How does a small antibody domain hold on to a surface that is greasy in the middle and charged at the rim? That is the problem posed by the DNA-binding domain of LexA, the bacterial repressor that controls the SOS response to DNA damage. The binder here is a nanobody, a single-domain antibody.

Target, LexA repressor DNA-binding domain: MTKALLLTKKQLKVYDFINSHIDKERVPPTVREIAAHYKSVHSNVWRILRSLESSGYIKIHPAKPRGIEVLK

Starting nanobody: QVQLQQSGGGLVQAGGSLRLSCAASGRGSPIYLTGWFRQAPGKEREFVGGINFAEGTTTYADSVRGRFTISRDDAKATVYLQMNSLKPEDTAVYYCATAFKSSTTFYESNFDIWGQGTQVTVSS

Structure prediction before any mutation:
């Protein structure tokens, strides 16, 4: 399975935030926390998260609290 | 690891065009920067142009601005350097390089991996 190596600006910024949050807080951010950080609405954040998932960098676990997983 | 495979070089007459390719493959972090550098015999390697994916911007050295254009094909994980209006002084080995972290500058030390180089020769 091949990850997309070239991402859009918005995908990269959200990916950076997710990784930074995990590094600092030792858990992934919630959608609410991502939205607050970028002062964006939840629907825009979800669109970017789904694009990161389809690009192979994260998996979203819908039934789990803090369900964003960064894929290796 | 990510590897870079370069292609597209060769011999061309002055005034001509070439498109260089820098294809990324493998596994790892996403690419944040791609830079193009060149080195003529006996000279220091110099920056030609680059793309910052996190900012969505391209930057060019003064000597090539208006003649060279950087583009991307995400499906192929490839960055291109379109070189138009080539001059004999553009003759050099061209290198692409990538960084896995964001930076506002294209200093050589910011880049994590380098392509193998491709010769561009511009005859008069």
């Amino acid at each position: 399975m091949t990850k997309a190596l070239l991402l859009t600006k918005k995908q990269l910024k959200v990916y950076d935030f997710i990784n930074s949050h995990i590094d600092k807080e030792r858990v992934p951010p919630t959608v609410r926390e991502i939205a607050a950080h970028y002062k964006s609405v939840h629907s825009n954040v979800w669109r970017i998260l789904r694009s990161l998932e389809s690009s192979g960098y994260i998996k979203i676990h819908p039934a789990k609290p803090r369900g964003i997983e960064v894929l290796k | 690891q990510v590897q870079l495979q370069q292609s597209g070089g060769g011999l061309v007459q002055a005034g001509g065009s070439l498109r260089l390719s820098c294809a990324a493959s493998g596994r790892g972090s996403p690419i944040y920067l791609t830079g193009w550098f060149r080195q003529a015999p006996g000279k220091e390697r110099e920056f030609v142009g680059g793309i910052n994916f996190a900012e969505g911007t391209t930057t060019y050295a003064d000597s090539v601005r208006g003649r060279f254009t950087i583009s991307r094909d995400d499906a192929k994980a490839t960055v291109y350097l379109q070189m138009n209006s080539l001059k004999p002084e553009d003759t050099a080995v061209y290198y692409c390089a990538t960084a896995f972290k964001s930076s506002t500058t294209f200093y050589e030390s910011n880049f994590d991996i380098w392509g193998q180089g491709t010769q561009v020769t511009v005859s008069s």

Residues are numbered sequentially along each chain as shown. The structures and outcomes below are all computed, not measured: each effect comes from comparing the interface scores that a structure prediction model gives to the designs.

What does the site look like? The target offers leucines L5, L6, L7 and L12, with the rings of Y15 and Y57 close by. Around them sit charged side chains: K3, K9 and K13 are positive, D16 is negative. A good binder must cover the greasy part and still satisfy the charges.

How does the starting nanobody meet it? In its first binding loop, CDR1, P30 rests against the target's L7, L12, Y15 and Y57. I31 pairs backbone to backbone with L5 and touches L6, while Y32 lies on L12 and D16 and hydrogen-bonds to D16. In the second loop, CDR2, F53 covers L6, A54 touches L12, and E55 forms a salt bridge with K13. From the framework, the R72 side chain hydrogen-bonds to the backbone of L7, D74 packs against L6 and A77 against L5.

This nanobody is the first parent. Each design changes the current parent, and a design that improves on it becomes the next parent.

## Design 1: P30S + I31V

If we make P30S + I31V, do we lose affinity?

Prediction: Yes, affinity falls sharply, and the parent stays. Both substitutions sit in CDR1. In the parent, P30 covers the target's L7, L12, Y15 and Y57, and I31 holds L5 and L6. With serine and valine there, no dependable docked arrangement is predicted. Serine is smaller and more polar than proline, which probably suits this greasy pocket poorly, but the pair was tested together and the blame can't be divided.

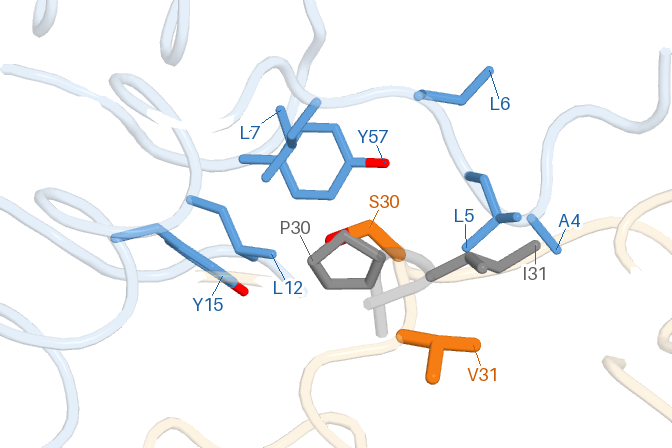
P30S + I31V beside the target's L5, L6, L7, L12, Y15 and Y57, with old side chains in gray, new ones in orange and target residues in blue. These views use one predicted model apiece and draw its polar contacts as dashes; the text counts only contacts that most of the models share.

## Design 2: P30N + E55Y

May I ask you to tell me whether the P30N + E55Y variant binds the target less or more avidly than the parent?

Prediction: Far less avidly, so the parent is unchanged. P30 is the proline among the target's leucines and tyrosines; E55, in CDR2, pairs its negative charge with the positive K13. The predicted complex loses its definition. Asparagine brings polarity to a greasy spot and tyrosine gives up the charge, so either could plausibly hurt. Nothing here separates them.

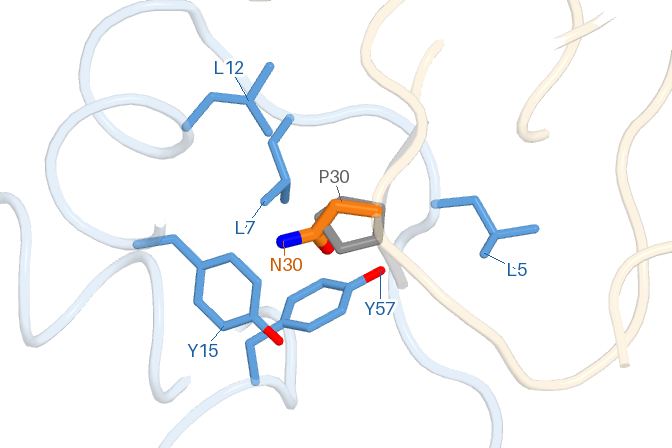
P30N laid onto the earlier design's pose, near the target's L7, L12, Y15 and Y57.

## Design 3: G28V

Could I trouble you to assess whether G28V turns this binder into a better or a worse binder?

Prediction: A much worse binder; the parent stays. G28 is in CDR1, where it only grazes the target's K3 and Y57. Valine adds a greasy, branched side chain, and the model can no longer place the nanobody with confidence. Since glycine gave little contact to lose, the likelier trouble is the added bulk.

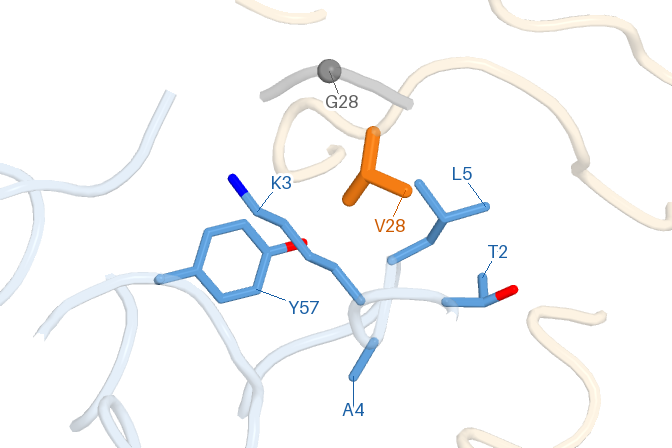
G28V in CDR1, with the target's K3, L5 and Y57 nearby.

## Design 4: P30G + F53P

If we make P30G + F53P, do we lose affinity?

Prediction: Yes, and by a wide margin, so the parent is kept. P30 covers L7, L12, Y15 and Y57 on the target, while F53, in CDR2, lays its ring on L6. Glycine has no side chain to cover anything, and proline is smaller than phenylalanine and has no aromatic ring. Lost greasy cover is a reasonable suspicion, though the two changes can't be told apart. The binding pose is no longer reliable.

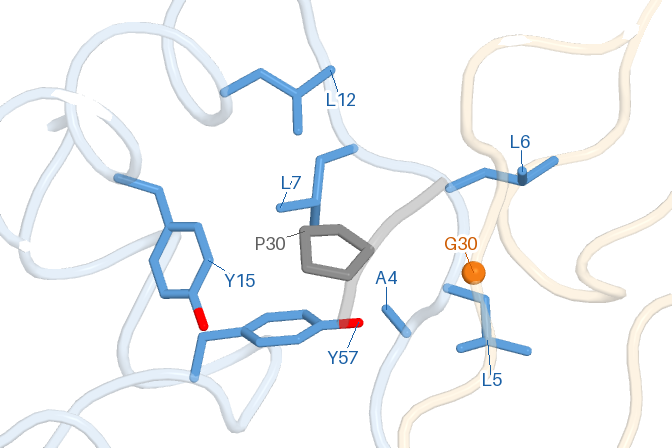
P30G laid onto the earlier design's pose, among the target's L6, L7, L12, Y15 and Y57.

## Design 5: A54F

May I ask you to tell me whether the A54F variant binds the target less or more avidly than the parent?

Prediction: More avidly, and A54F becomes the new parent. A54, in CDR2, touches only the target's L12. Phenylalanine keeps that contact and reaches K13 and D16 as well. Away from the substitution, the nanobody's V2 now packs against L5. The larger greasy side chain probably helps by covering more of the surface.

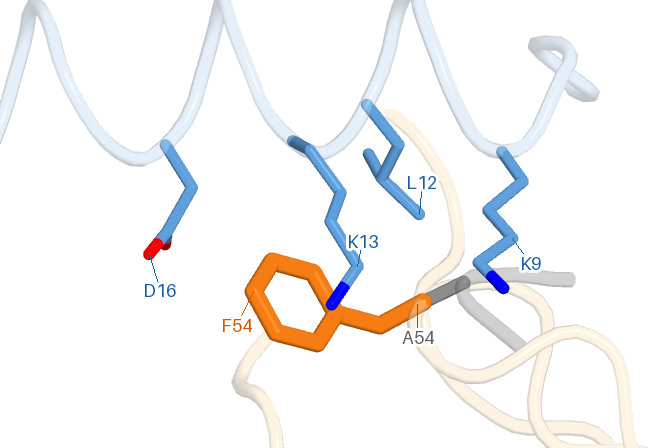
A54F in CDR2, facing the target's L12, K13 and D16.

## Design 6: P30F

Could I trouble you to assess whether P30F turns this binder into a better or a worse binder?

Prediction: A much worse binder, so the A54F parent stands. This time position 30 changes alone. Phenylalanine is greasy, as the surrounding L7, L12, Y15 and Y57 of the target would seem to want, yet the predicted docking falls apart. Greasiness is evidently not enough here; the ring is probably too large for the space that proline fills.

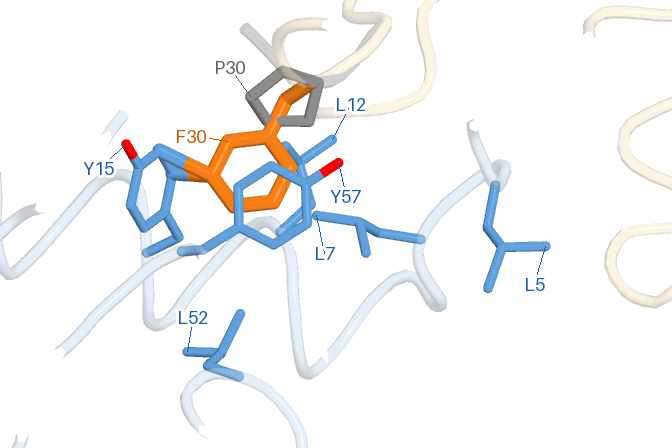
P30F beside the target's L7, L12, Y15 and Y57.

## Design 7: F54W

If we make F54W, do we lose affinity?

Prediction: Yes, affinity falls, and F54 stays in the parent. Tryptophan is the larger aromatic, and it still packs against the target's L12 and K13. It no longer touches D16, however, and the nanobody's V2 lets go of L5. More size does not bring more contact at this CDR2 position, so phenylalanine may simply be the better fit.

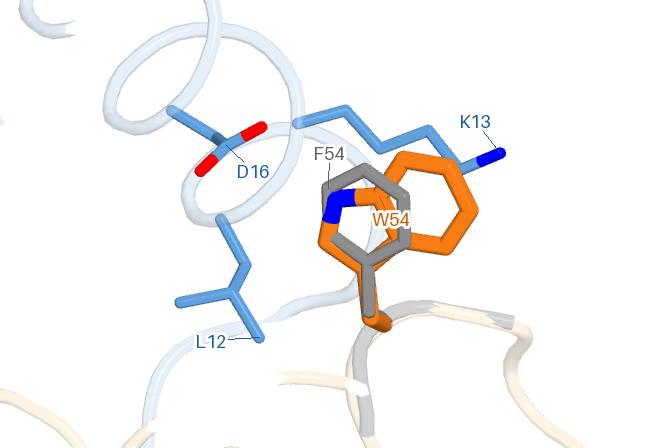
F54W in CDR2, with the target's L12, K13 and D16.

## Design 8: G26I

May I ask you to tell me whether the G26I variant binds the target less or more avidly than the parent?

Prediction: Less avidly, and the parent remains. G26 opens CDR1 and just brushes the target's L5. Isoleucine, though much bigger and greasier, does no more than that. Nearby, the framework's A77 gains contact with L5 while V2 loses it. That near-even exchange doesn't explain the loss; crowding by the new side chain is possible.

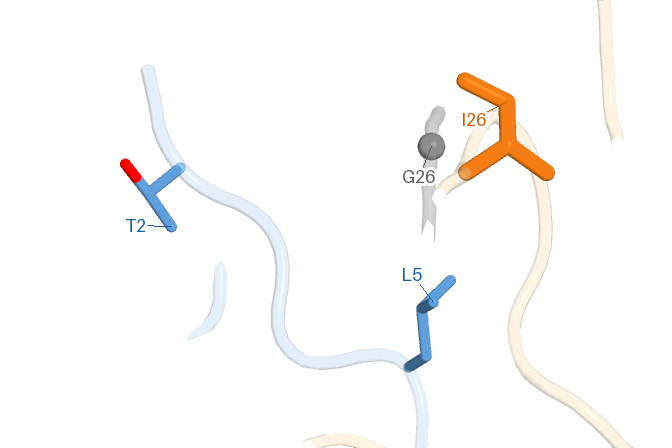
G26I at the start of CDR1, near the target's T2 and L5.

## Design 9: G28D

Could I trouble you to assess whether G28D turns this binder into a better or a worse binder?

Prediction: A worse binder; the parent keeps its glycine. On paper, a negative aspartate near the target's positive K3 looks attractive. The model does show residue 28 packing on K3, with its backbone hydrogen-bonded there, where G28 only skimmed K3, L5 and Y57. A77 also gains contact with L5 as V2 loses it. These contacts don't account for the decline. As with valine at this position, any side chain may be unwelcome.

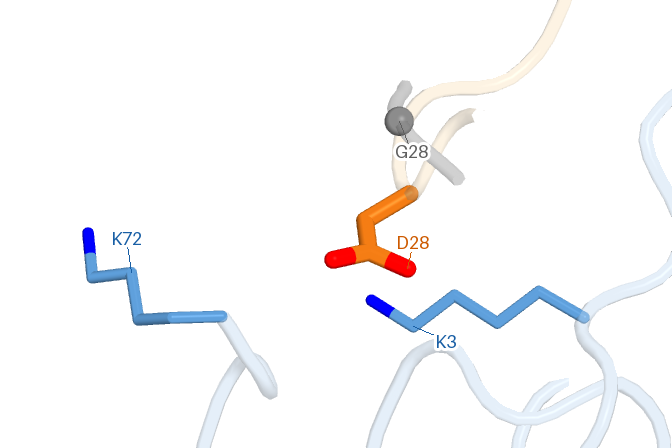
G28D in CDR1, with the target's K3 and K72.

## Design 10: Y32G + G56R

If we make Y32G + G56R, do we lose affinity?

Prediction: Yes, a great deal of it, and the parent stays. Y32, in CDR1, packs on the target's L12 and D16 and hydrogen-bonds to D16. Glycine removes that whole side chain. In CDR2, G56 barely meets K9, and arginine puts a positive charge near that positive lysine. Both changes look unfavorable on chemical grounds, but they were made together, and with no trustworthy pose their shares remain unknown.

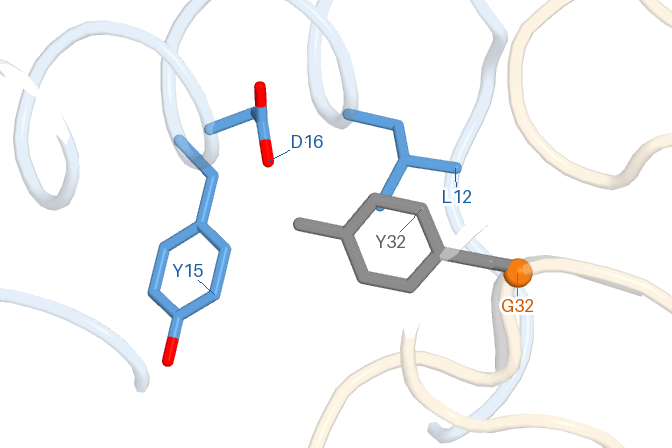
Y32G laid onto the earlier design's pose, near the target's L12, Y15 and D16.

## Design 11: E55R

May I ask you to tell me whether the E55R variant binds the target less or more avidly than the parent?

Prediction: About equally avidly; without a gain, the parent keeps E55. The substitution reverses a charge in CDR2, close to the target's K9 and K13. In this parent, though, the steady contact at position 55 is a hydrogen bond from its backbone to K9, and arginine preserves it. Because the backbone makes that bond, the side chain probably matters less than its charge would suggest.

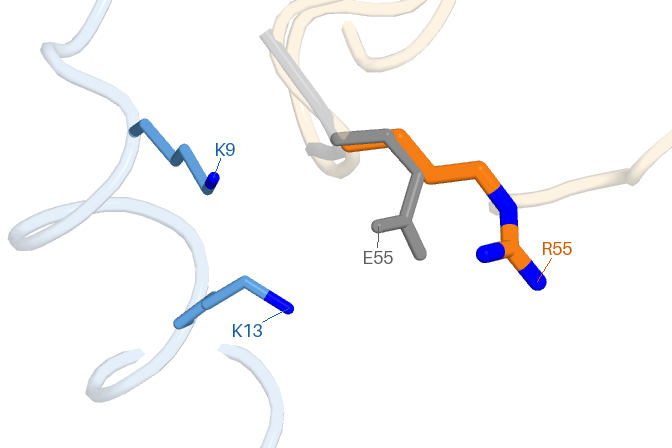
E55R in CDR2, facing the target's K9 and K13.

## Design 12: R27L

Could I trouble you to assess whether R27L turns this binder into a better or a worse binder?

Prediction: A better binder, and R27L joins A54F in the new parent. R27, in CDR1, has no steady contact with the target; leucine packs on K3. Around it, D74 gains a backbone-to-backbone hydrogen bond with L6 and A77 touches A4, while V2 leaves L5 and I31 loses its backbone pairing with L5. With contacts both won and lost, one plausible benefit is removing a positive charge from the neighborhood of positive K3.

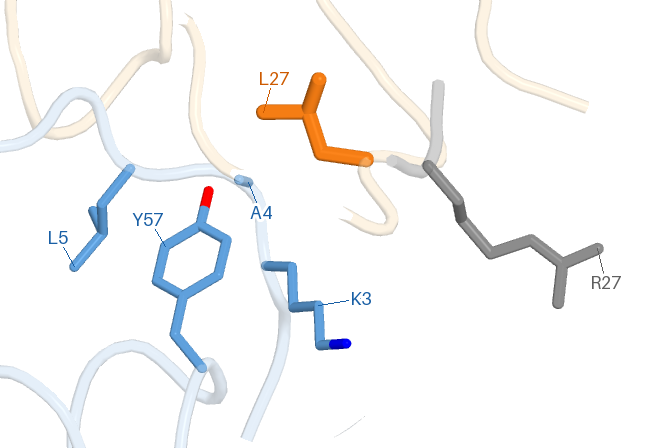
R27L in CDR1, beside the target's K3, A4, L5 and Y57.

## Design 13: Y32L

If we make Y32L, do we lose affinity?

Prediction: Yes, affinity drops steeply, so Y32 remains in the parent. This substitution tests the CDR1 tyrosine by itself. Leucine is greasy and could in principle cover the target's L12, but it can't form the hydrogen bond that Y32 makes with D16. The interface is no longer predicted with any certainty. Losing both the ring and its polar group is the likely cause.

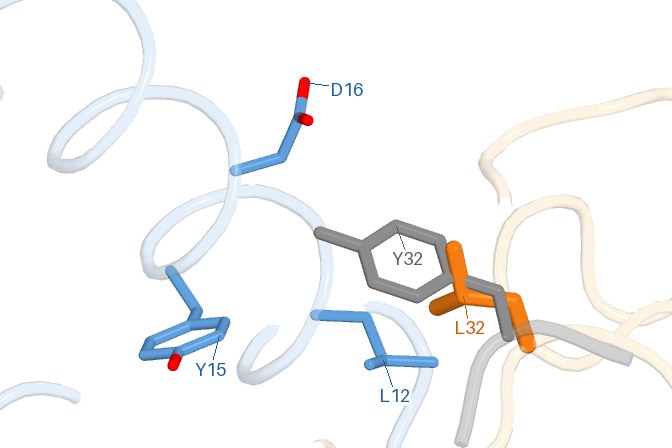
Y32L in CDR1, with the target's L12, Y15 and D16.

## Design 14: L27Q + L33M

May I ask you to tell me whether the L27Q + L33M variant binds the target less or more avidly than the parent?

Prediction: More avidly, and both substitutions enter the new parent. Q27 gives up leucine's packing on the target's K3, and residue 33, also in CDR1, has no steady contact before or after. The changes appear elsewhere: I31 regains its backbone pairing with L5, and E55 again forms its salt bridge with K13. In return, D74's backbone bond to L6 and A77's touch on A4 disappear. The recovered contacts may explain the gain, but which substitution brings it is unresolved.

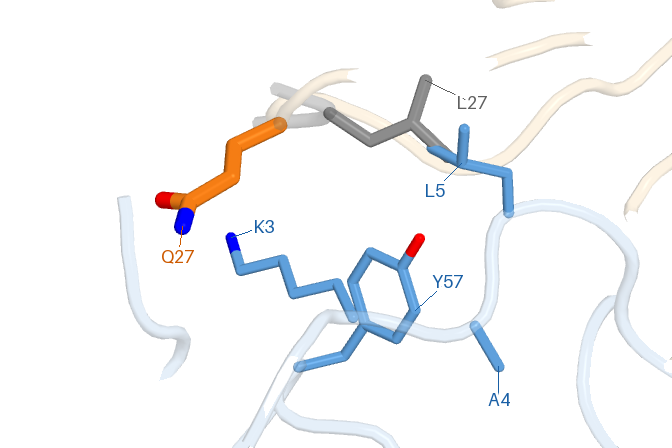
L27Q in CDR1, near the target's K3, A4, L5 and Y57.

## Design 15: F54L

Could I trouble you to assess whether F54L turns this binder into a better or a worse binder?

Prediction: A worse binder; the parent keeps F54. Leucine makes the same listed contacts as phenylalanine: packing on the target's L12, K13 and D16, and a backbone hydrogen bond to K13. The contacts therefore don't explain the decline. Leucine is smaller and has no aromatic ring, so it may cover the same residues less fully.

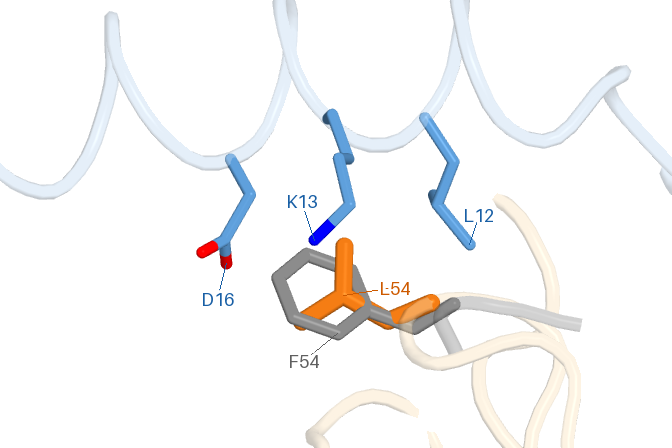
F54L in CDR2, against the target's L12, K13 and D16.

## Design 16: P30Y

If we make P30Y, do we lose affinity?

Prediction: Yes, heavily, and P30 stays in the parent. Tyrosine might seem at home near the target's Y15 and Y57, with L7 and L12 alongside. Instead, the model finds no convincing way to dock the nanobody. Like phenylalanine, tyrosine is much larger than proline, and size is again the likely obstacle.

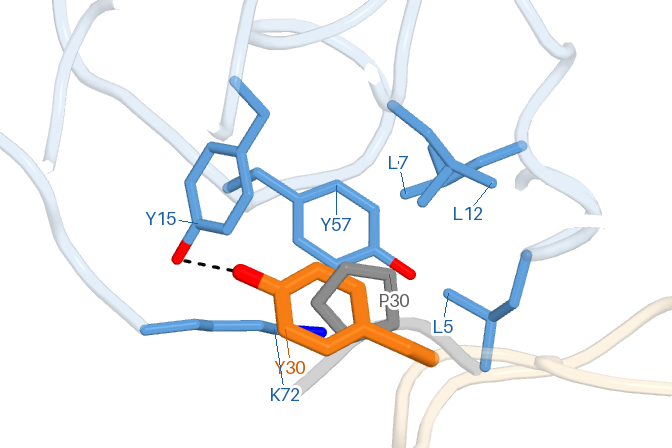
P30Y in CDR1, among the target's L7, L12, Y15 and Y57.

## Design 17: G26S

May I ask you to tell me whether the G26S variant binds the target less or more avidly than the parent?

Prediction: Less avidly, so the parent is unchanged. Serine is among the smallest side chains, and it turns G26's faint touch on the target's L5 into real packing. The extra contact doesn't pay off, and the contacts don't say why. Serine's polar group against a greasy leucine may be a poor match.

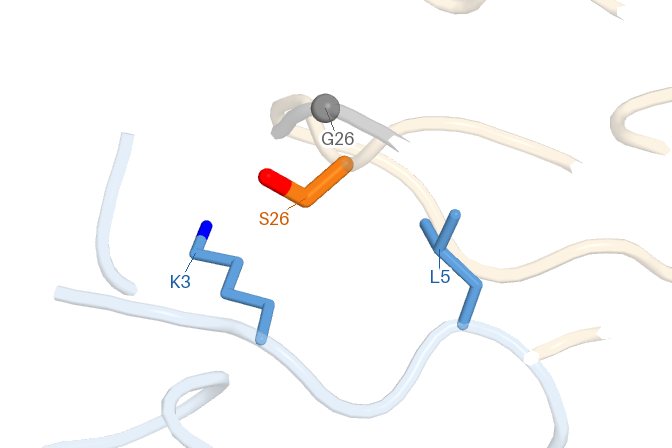
G26S in CDR1, with the target's K3 and L5.

## Design 18: G56L

Could I trouble you to assess whether G56L turns this binder into a better or a worse binder?

Prediction: A worse binder; the parent keeps G56. In CDR2, glycine only skims the target's K9, whereas leucine packs against it. Meanwhile the neighboring E55 loses its backbone hydrogen bond to K9. Greasy contact with a charged lysine is probably a poor replacement for that bond.

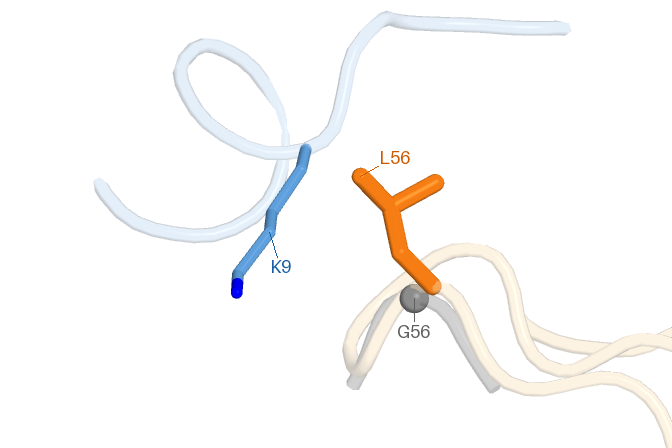
G56L in CDR2, beside the target's K9.

## The best design

Which nanobody comes out ahead? The one carrying R27Q, L33M and A54F, predicted to bind far better than the starting design, with a confidently modelled interface.

Best nanobody: QVQLQQSGGGLVQAGGSLRLSCAASGQGSPIYMTGWFRQAPGKEREFVGGINFFEGTTTYADSVRGRFTISRDDAKATVYLQMNSLKPEDTAVYYCATAFKSSTTFYESNFDIWGQGTQVTVSS

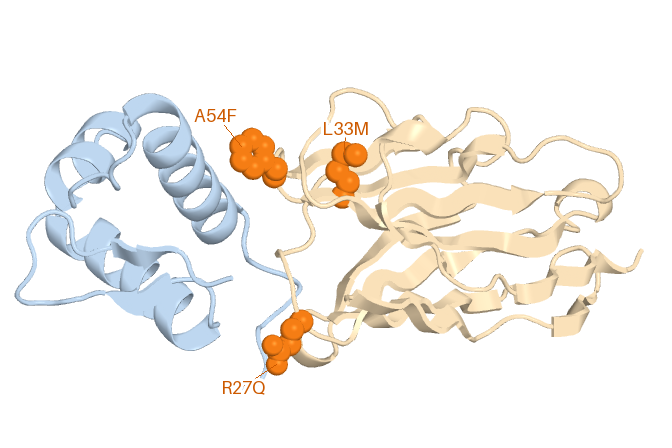
The whole final complex, with the target in pale blue, the nanobody in pale orange and the side chains that differ from the start as orange spheres.

## What does this target want from a binder?

The predictions favor a compact, greasy residue at position 30, facing the target's L7, L12, Y15 and Y57. Proline is the only one that holds up: phenylalanine and tyrosine fail alone, while serine, asparagine and glycine fail in company with other changes. Position 32 wants tyrosine, which combines a ring over L12 with a hydrogen bond to D16; leucine alone can't stand in for it.

Position 54 wants a mid-sized aromatic against L12, K13 and D16. Phenylalanine is predicted to beat alanine, leucine and tryptophan. I31 and F53 cover L5 and L6, and R72 holds the backbone of L7. These look worth keeping, though I31 and F53 were changed only alongside P30, and R72 was never tested.

Near K3, position 27 seems better without a positive charge. Leucine improves on arginine, and glutamine does well too, though only together with L33M. At position 55 the backbone bond to K9 appears to matter more than the side chain, since arginine matches glutamate in the one clean comparison.

What should be avoided? Side chains at positions 26 and 28, where every replacement for glycine is predicted to weaken binding, and probably at 56, where leucine does so alone and arginine was tried only with Y32G. The broader lesson is that an added contact is not always an added benefit: G28D, G26S and G56L all touch the target more, and all are predicted to bind it less well.